Engineer: The target is a Sel1 repeat family protein, possibly a single domain of it: MNHAISLNTAIIVTGVSKRTLWRRVSDGQIARQDNDARGRAMLTLANLVPMLCVPVAPEDFELLCEADAGDADAQNDLAQLFLDADRPDIALHWLQLAVDQEHPDAMHNLAKLHIKGIGVPKDETKGLMWLAKAASCGHPIASQQVAALQSLQKPQ

The starting design is a 66-residue minibinder: MPSLSELLEEVFDSPRERAWSELQRIVALSKKRGRRRALRELKERARSGDGRILSVEELEREAERL

Backbone model:
């Protein structure tokens, strides 16, 4: 299978500008494939490998393609790979996409990033908001954390 | 009265939260799509079953049977 990712995803995971990516397509360094079903310009992933901000093994190509196609589980998993690689700036992109689909683990992960100031300025209030939303969507740890916070605040 | 920071530190510095985070990492770092999906399902079933989060070793042992 000749994996491809959208132009926008290529920009995110390489840090290379749109103009430069199109120049390399024009020069033959990156092969463009047929547009996907949503009309997105698709670039051959193998040609992008040397430019990736974080090494992505061939075993993870399918994960990247699934995340690019909108699979929320894949988006959350891909974010974990970027967090593990100490690139919370890239991970935040994928977490936000998963959060927009109400993915509970992504909401909980986003809460932690704000609370700890990882990749974003520390903002405990914003982190608490995401924690509460994760709990409302059924996240088991977030639910227990919210219940604990409520119990610790009671005057008794 | 504890501050918001102290309350958040307490609830995020728990063995249960750390185990859940590590299980997410193990799922994401799996190099096989089918194994990743199966590990994700095992994690979620532990949540809905007895409320106990599987250890890293327990999750890996169950995944070996897949």

What does the site look like?

Analyst: It is mostly helical. Binder helix 1 lies against a hydrophobic patch that includes the target's Ile115, Leu131 and Leu149. Helix 2 crosses the target's Lys112, His139 and Ile141, and helix 3 faces acidic target residues such as Asp60, Asp77 and Asp105. Every structure and binding effect here is a computed prediction, however plausible, and none is measured.

Engineer: With the starting design as the parent, what do E17D and K43F do?

Analyst: The design is predicted to bind much worse, with no reliable pose. In the parent, Glu17 forms a salt bridge with the target's Lys112, and Lys43 forms one with its Asp105. Aspartate may fall short and phenylalanine has no charge, but their effects cannot be separated.

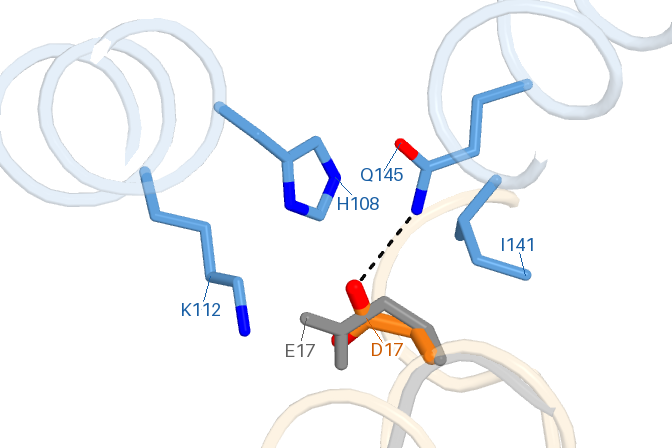
E17D near the target's His108, Lys112, Ile141 and Gln145, with the old side chain gray, the new one orange and target residues blue. Dashes in these pictures mark polar contacts in a single prediction; a bond that most other predictions lack is treated as absent in the text.

Engineer: What about L4F with E17R?

Analyst: Again much worse predicted binding, and no dependable placement. Binder Leu4 only grazes the target's Glu124 and Leu128. Arginine at 17 would put a positive charge beside the target's Lys112, a plausible problem, though the bulkier Phe4 may contribute.

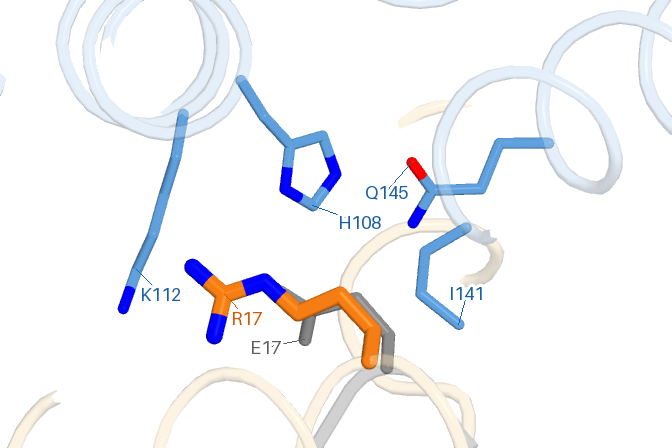
E17R with the target's His108, Lys112, Ile141 and Gln145.

Engineer: And S5K alone?

Analyst: It is predicted to bind worse. Binder Ser5 hydrogen-bonds to the target's Glu124. Lysine merely rests against that glutamate and brings its charge near the target's Lys122, so it seems to trade a hydrogen bond for repulsion.

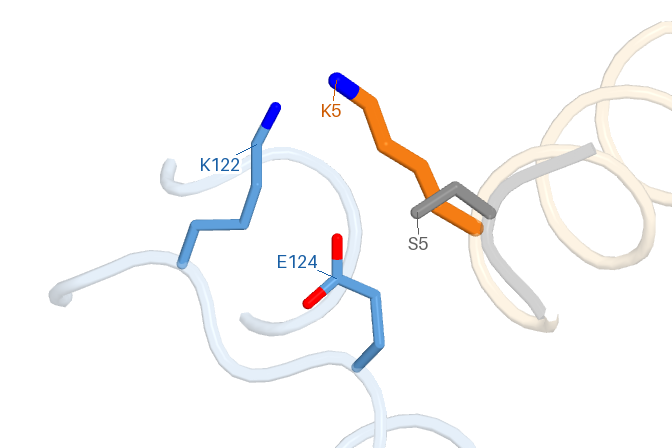
S5K beside the target's Lys122 and Glu124.

Engineer: How do R25D and R40Y fare?

Analyst: The pair is predicted to bind far worse, and no convincing complex emerges. The parent's Arg25 and Arg40 form salt bridges with the target's Asp84 and Asp77, respectively. Removing both positive charges and adding a negative one probably suits this acidic surface poorly.

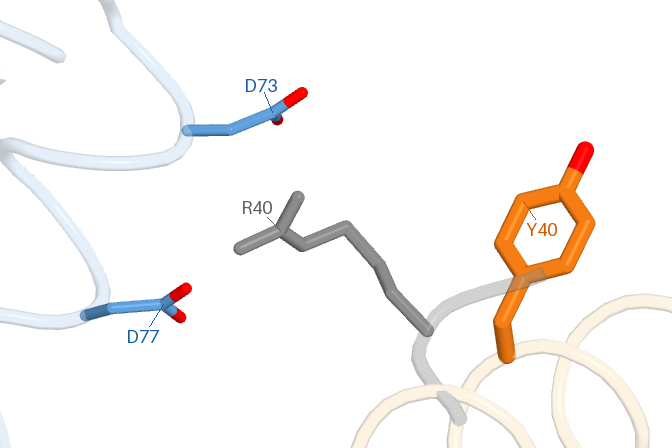
R40Y with the target's Asp73 and Asp77.

Engineer: What happens with L8T?

Analyst: Predicted binding is worse. Binder Leu8 packs against the target's Ile115, Glu124 and Leu149, and threonine exchanges the Glu124 contact for Leu128. Being smaller, more polar and less favorable in a helix, it probably fills this patch less well.

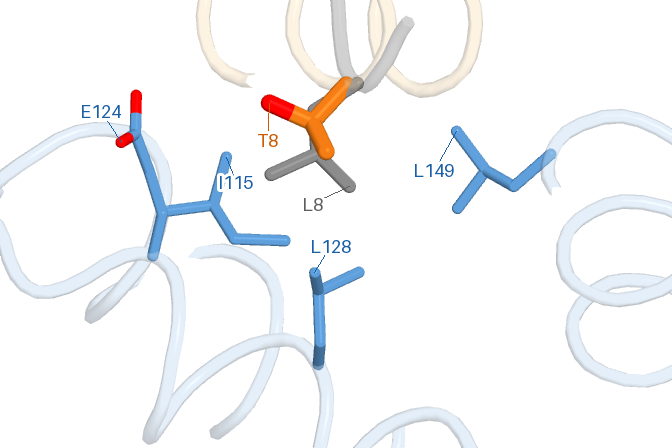
L8T among the target's Ile115, Glu124, Leu128 and Leu149.

Engineer: And L7A together with R16N?

Analyst: This design is predicted to bind better and becomes the parent. Binder Leu7 lies against the target's Leu152 and Gln153, whereas alanine hardly reaches the surface. Binder Asn16 keeps arginine's hydrogen bond to the target's Gln144 but gives up packing there and on Ile141. These lighter contacts do not explain the gain, and neither mutation can claim it alone.

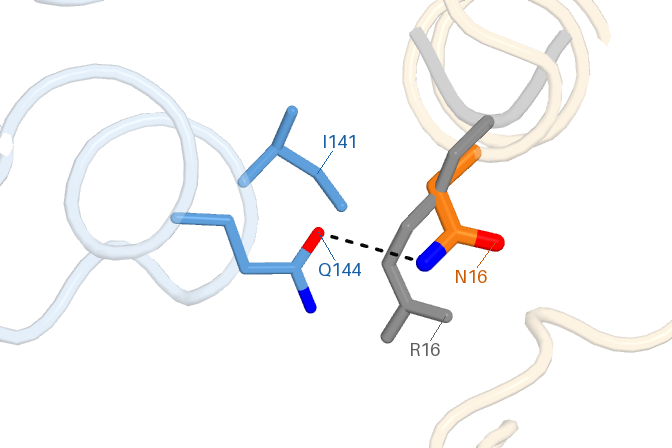
R16N beside the target's Ile141 and Gln144.

Engineer: What if N16R restores that arginine, alongside W20I?

Analyst: The design is predicted to bind worse. Binder Trp20 hydrogen-bonds to the target's Asp105 and His139 and packs against Pro140 and Ile141, while isoleucine makes no lasting contact. Arg16 regains the target's Ile141. Losing the large ring is a likely cost, although the reversal may also matter.

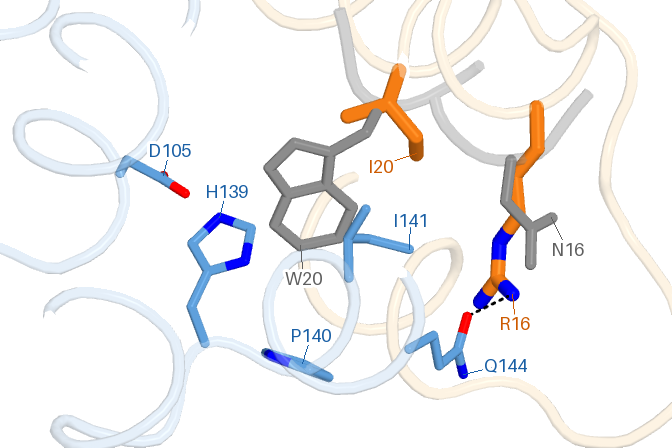
W20I and N16R with the target's Asp105, His139, Pro140, Ile141 and Gln144.

Engineer: How about F12A and R47Y?

Analyst: Together they are predicted to bind worse. Binder Phe12 nestles among the target's Lys112, Ile115, Leu131 and Gln145, and alanine only brushes Gln145. Binder Tyr47 rests on the target's Pro140 just as arginine does, so the space vacated by phenylalanine is the likelier cause.

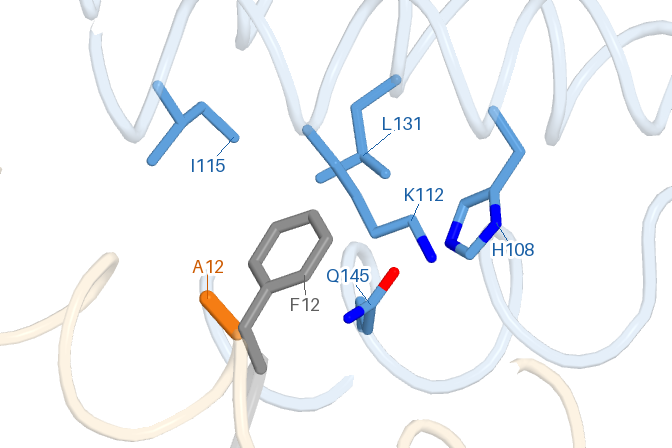
F12A with the target's His108, Lys112, Ile115, Leu131 and Gln145.

Engineer: What comes of V11I with K43G?

Analyst: Predicted binding is about the same, so the parent stays. Binder Ile11 keeps valine's packing on the target's Gln145, Ala148 and Leu149, without the backbone hydrogen bond to Gln145. Binder Gly43 loses the salt bridge to the target's Asp105. That bridge may be dispensable, unless the isoleucine compensates.

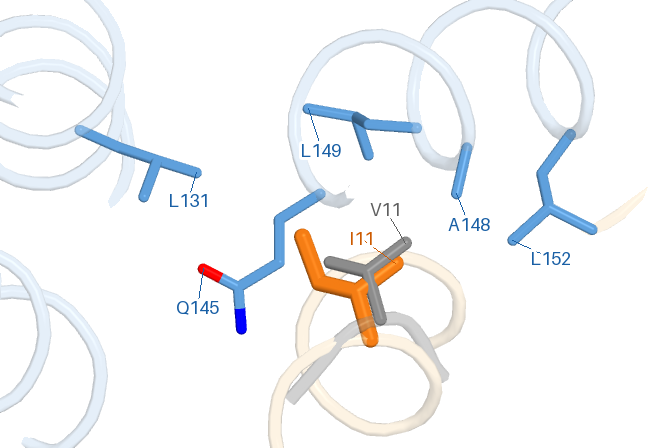
V11I with the target's Leu131, Gln145, Ala148, Leu149 and Leu152.

Engineer: And V27I by itself?

Analyst: It is predicted to bind better and is carried forward. Either side chain makes only glancing contact with the target's Asp77, but binder Arg40 gains a salt bridge to the target's Asp73. The extra methylene may act indirectly, by adjusting how the binder's helices sit.

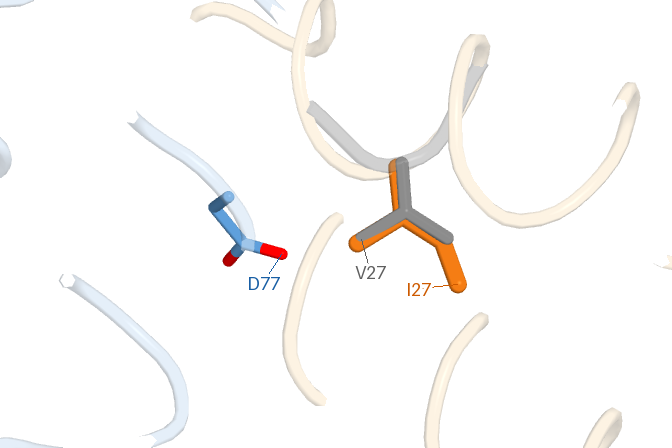
V27I near the target's Asp77.

Engineer: What do A46I and S55T do?

Analyst: They give better predicted binding, and both join the parent. Neither position, in helix 3 and the following loop, holds a steady contact with the target before or after. Binder Arg36 gains a salt bridge to the target's Asp60, while Arg40 loses the one to Asp73. The contacts offer no clear explanation.

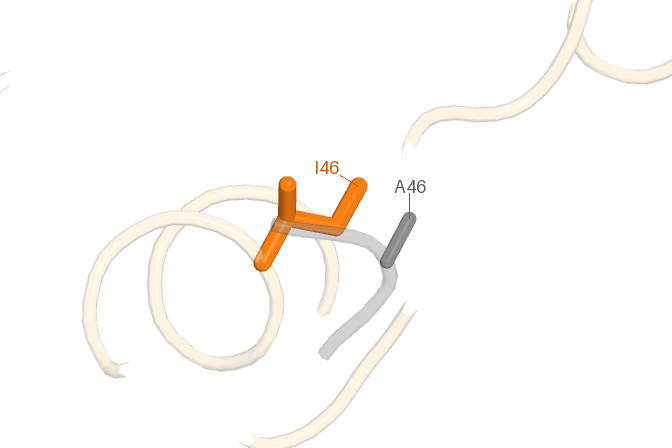
A46I, with no target residue close enough to be drawn.

Engineer: What about W20V with R25I?

Analyst: That design is predicted to bind much worse and has no trustworthy pose. Valine cannot supply the ring or hydrogen bonds that binder Trp20 offers around the target's His139, and Ile25 cannot form a salt bridge with the target's Asp84. Either loss could contribute.

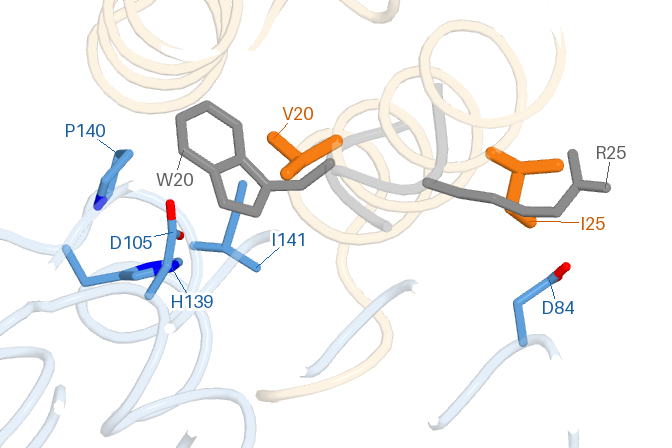
W20V and R25I laid onto the parent's pose, with the target's Asp84, Asp105, His139, Pro140 and Ile141.

Engineer: And W20L with R40E?

Analyst: Far worse binding is predicted. Of tryptophan's target partners, binder Leu20 keeps only Ile141. Binder Glu40 gives up the salt bridge to the target's Asp77 and sits near its Asp105, like charge against like. Lost packing and repulsion probably add up.

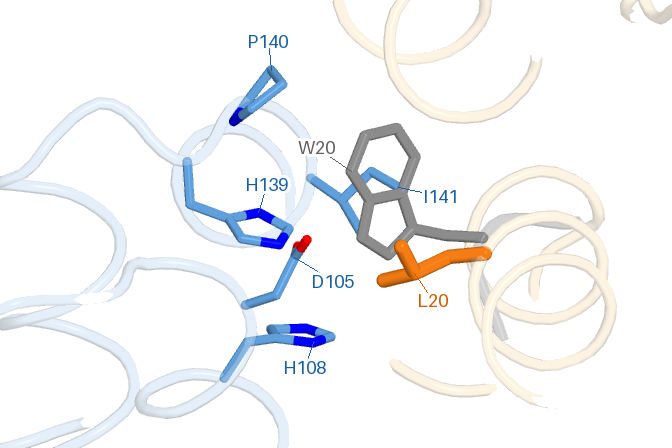
W20L with the target's Asp105, His108, His139, Pro140 and Ile141.

Engineer: How does R33N compare with the parent?

Analyst: It is predicted to bind about equally well and is not kept. Binder Arg33 packs against the target's Glu62 and forms a salt bridge with it, while asparagine offers a hydrogen bond instead. A neutral polar partner seems sufficient here.

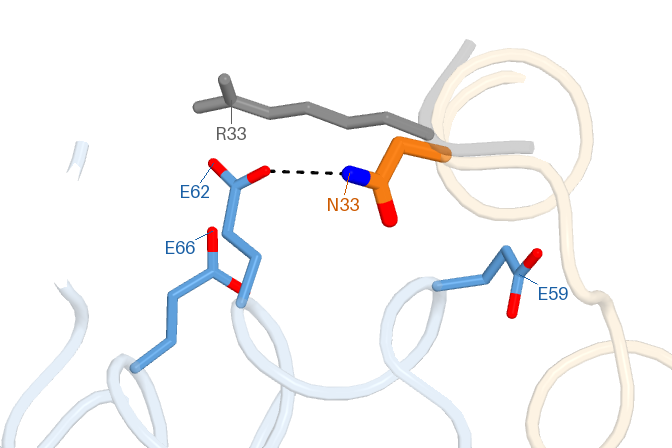
R33N near the target's Glu59, Glu62 and Glu66.

Engineer: What if W20L comes with V11A?

Analyst: The result is much worse predicted binding, with no settled pose. The binder gives up the Trp20 ring and also trims Val11, which covers the target's Gln145, Ala148 and Leu149. That presumably weakens the hold of both helix 1 and helix 2.

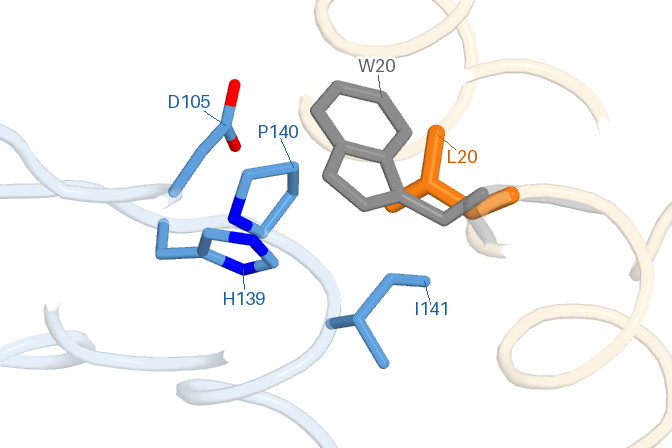
W20L beside the target's Asp105, His139, Pro140 and Ile141.

Engineer: How do A7W and A28E turn out?

Analyst: They are predicted to bind much worse, leaving the placement uncertain. Binder Ala28 sits against the target's Asp77 and Gln80, where glutamate would add both bulk and a repelling charge. Tryptophan could also crowd the target's Leu149 and Leu152, which binder Ala7 just skims.

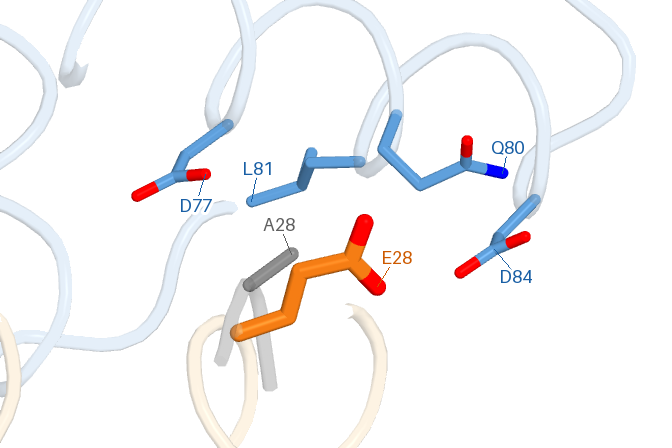
A28E with the target's Asp77, Gln80, Leu81 and Asp84.

Engineer: And L29M?

Analyst: Predicted binding is essentially unchanged, and leucine stays. Binder Leu29 leans on the target's Asp84, and methionine leans on its Leu81 instead. These similarly sized hydrophobic side chains appear interchangeable here.

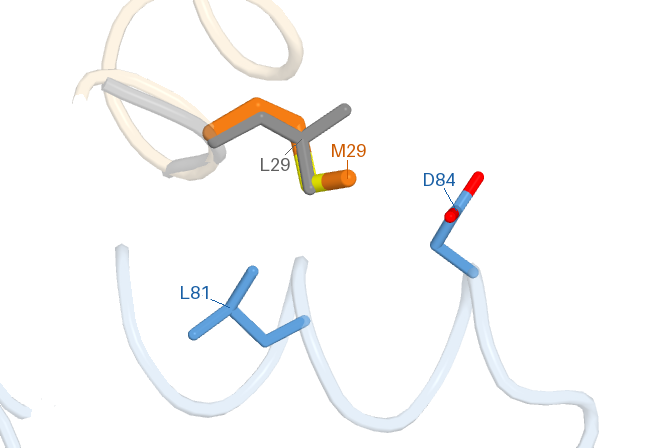
L29M beside the target's Leu81 and Asp84.

Engineer: What about E10W with I46Y?

Analyst: This one is predicted to bind worse. Binder Trp10 adds the target's Ala148 to glutamate's contact with Leu152, while Tyr46 stays clear of the target. However, binder Leu8 loses the target's Leu149, and Val11 loses Ala148. The added bulk may displace packing that matters more.

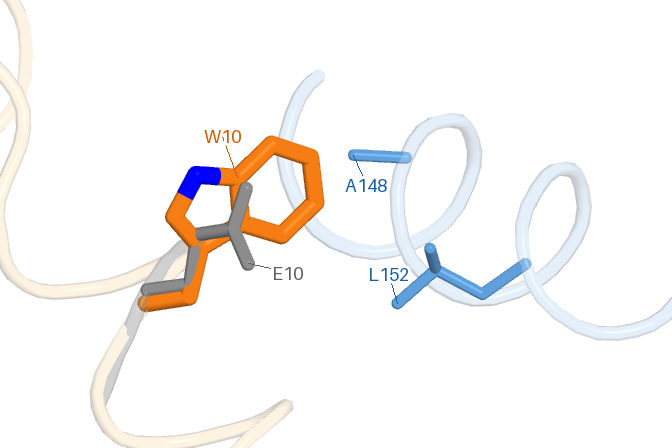
E10W against the target's Ala148 and Leu152.

Engineer: And L8I with N16F?

Analyst: The design is predicted to bind far worse. Binder Ile8 exchanges the target's Leu149 for Leu128. Like threonine, it branches close to the backbone, which may fit poorly here. Binder Phe16 packs on the target's Ile141 and Gln144 but loses the hydrogen bond to Gln144, and Trp20 slips off the target's Pro140. Both mutations are suspects.

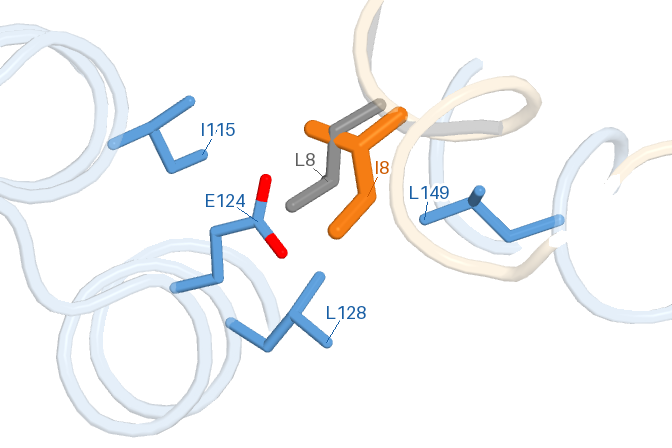
L8I among the target's Ile115, Glu124, Leu128 and Leu149.

Engineer: Which design is best overall?

Analyst: The one carrying L7A, R16N, V27I, A46I and S55T. It is predicted to bind far better than the start, with a confidently modelled interface. Its sequence is: MPSLSEALEEVFDSPNERAWSELQRIIALSKKRGRRRALRELKERIRSGDGRILTVEELEREAERL

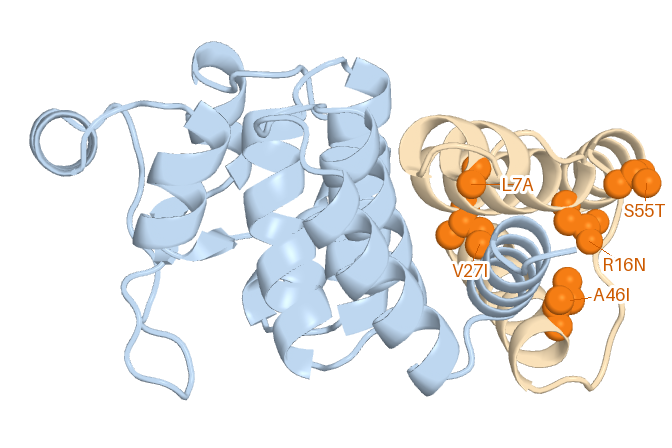
The final complex, with the target pale blue, the binder pale orange and side chains that differ from the start as orange spheres.

Engineer: So what does this target want from a binder?

Analyst: On binder helix 1, the predictions favor leucine at 8, valine or isoleucine at 11 and phenylalanine at 12, covering the target's hydrophobic patch. At 5, serine is preferred to lysine opposite the target's Glu124.

On helix 2, they favor Trp20 beside the target's His139 and Pro140, Glu17 facing its Lys112, a hydrogen-bonding residue such as Asn16 at its Gln144, and a small residue at 28. Binder Arg25 and Arg40 complement the target's acidic face. Most of these preferences come from paired mutations, so individual contributions remain uncertain.

Binder positions 29 and 33, and perhaps 43, look more tolerant. The modelled gains come with a lighter touch at 7 and 16 and with changes at 27, 46 and 55 that have little or no direct target contact. The predictions argue against shrinking the main hydrophobic side chains, branching near the backbone at 8, and placing a charge beside a like charge on the target.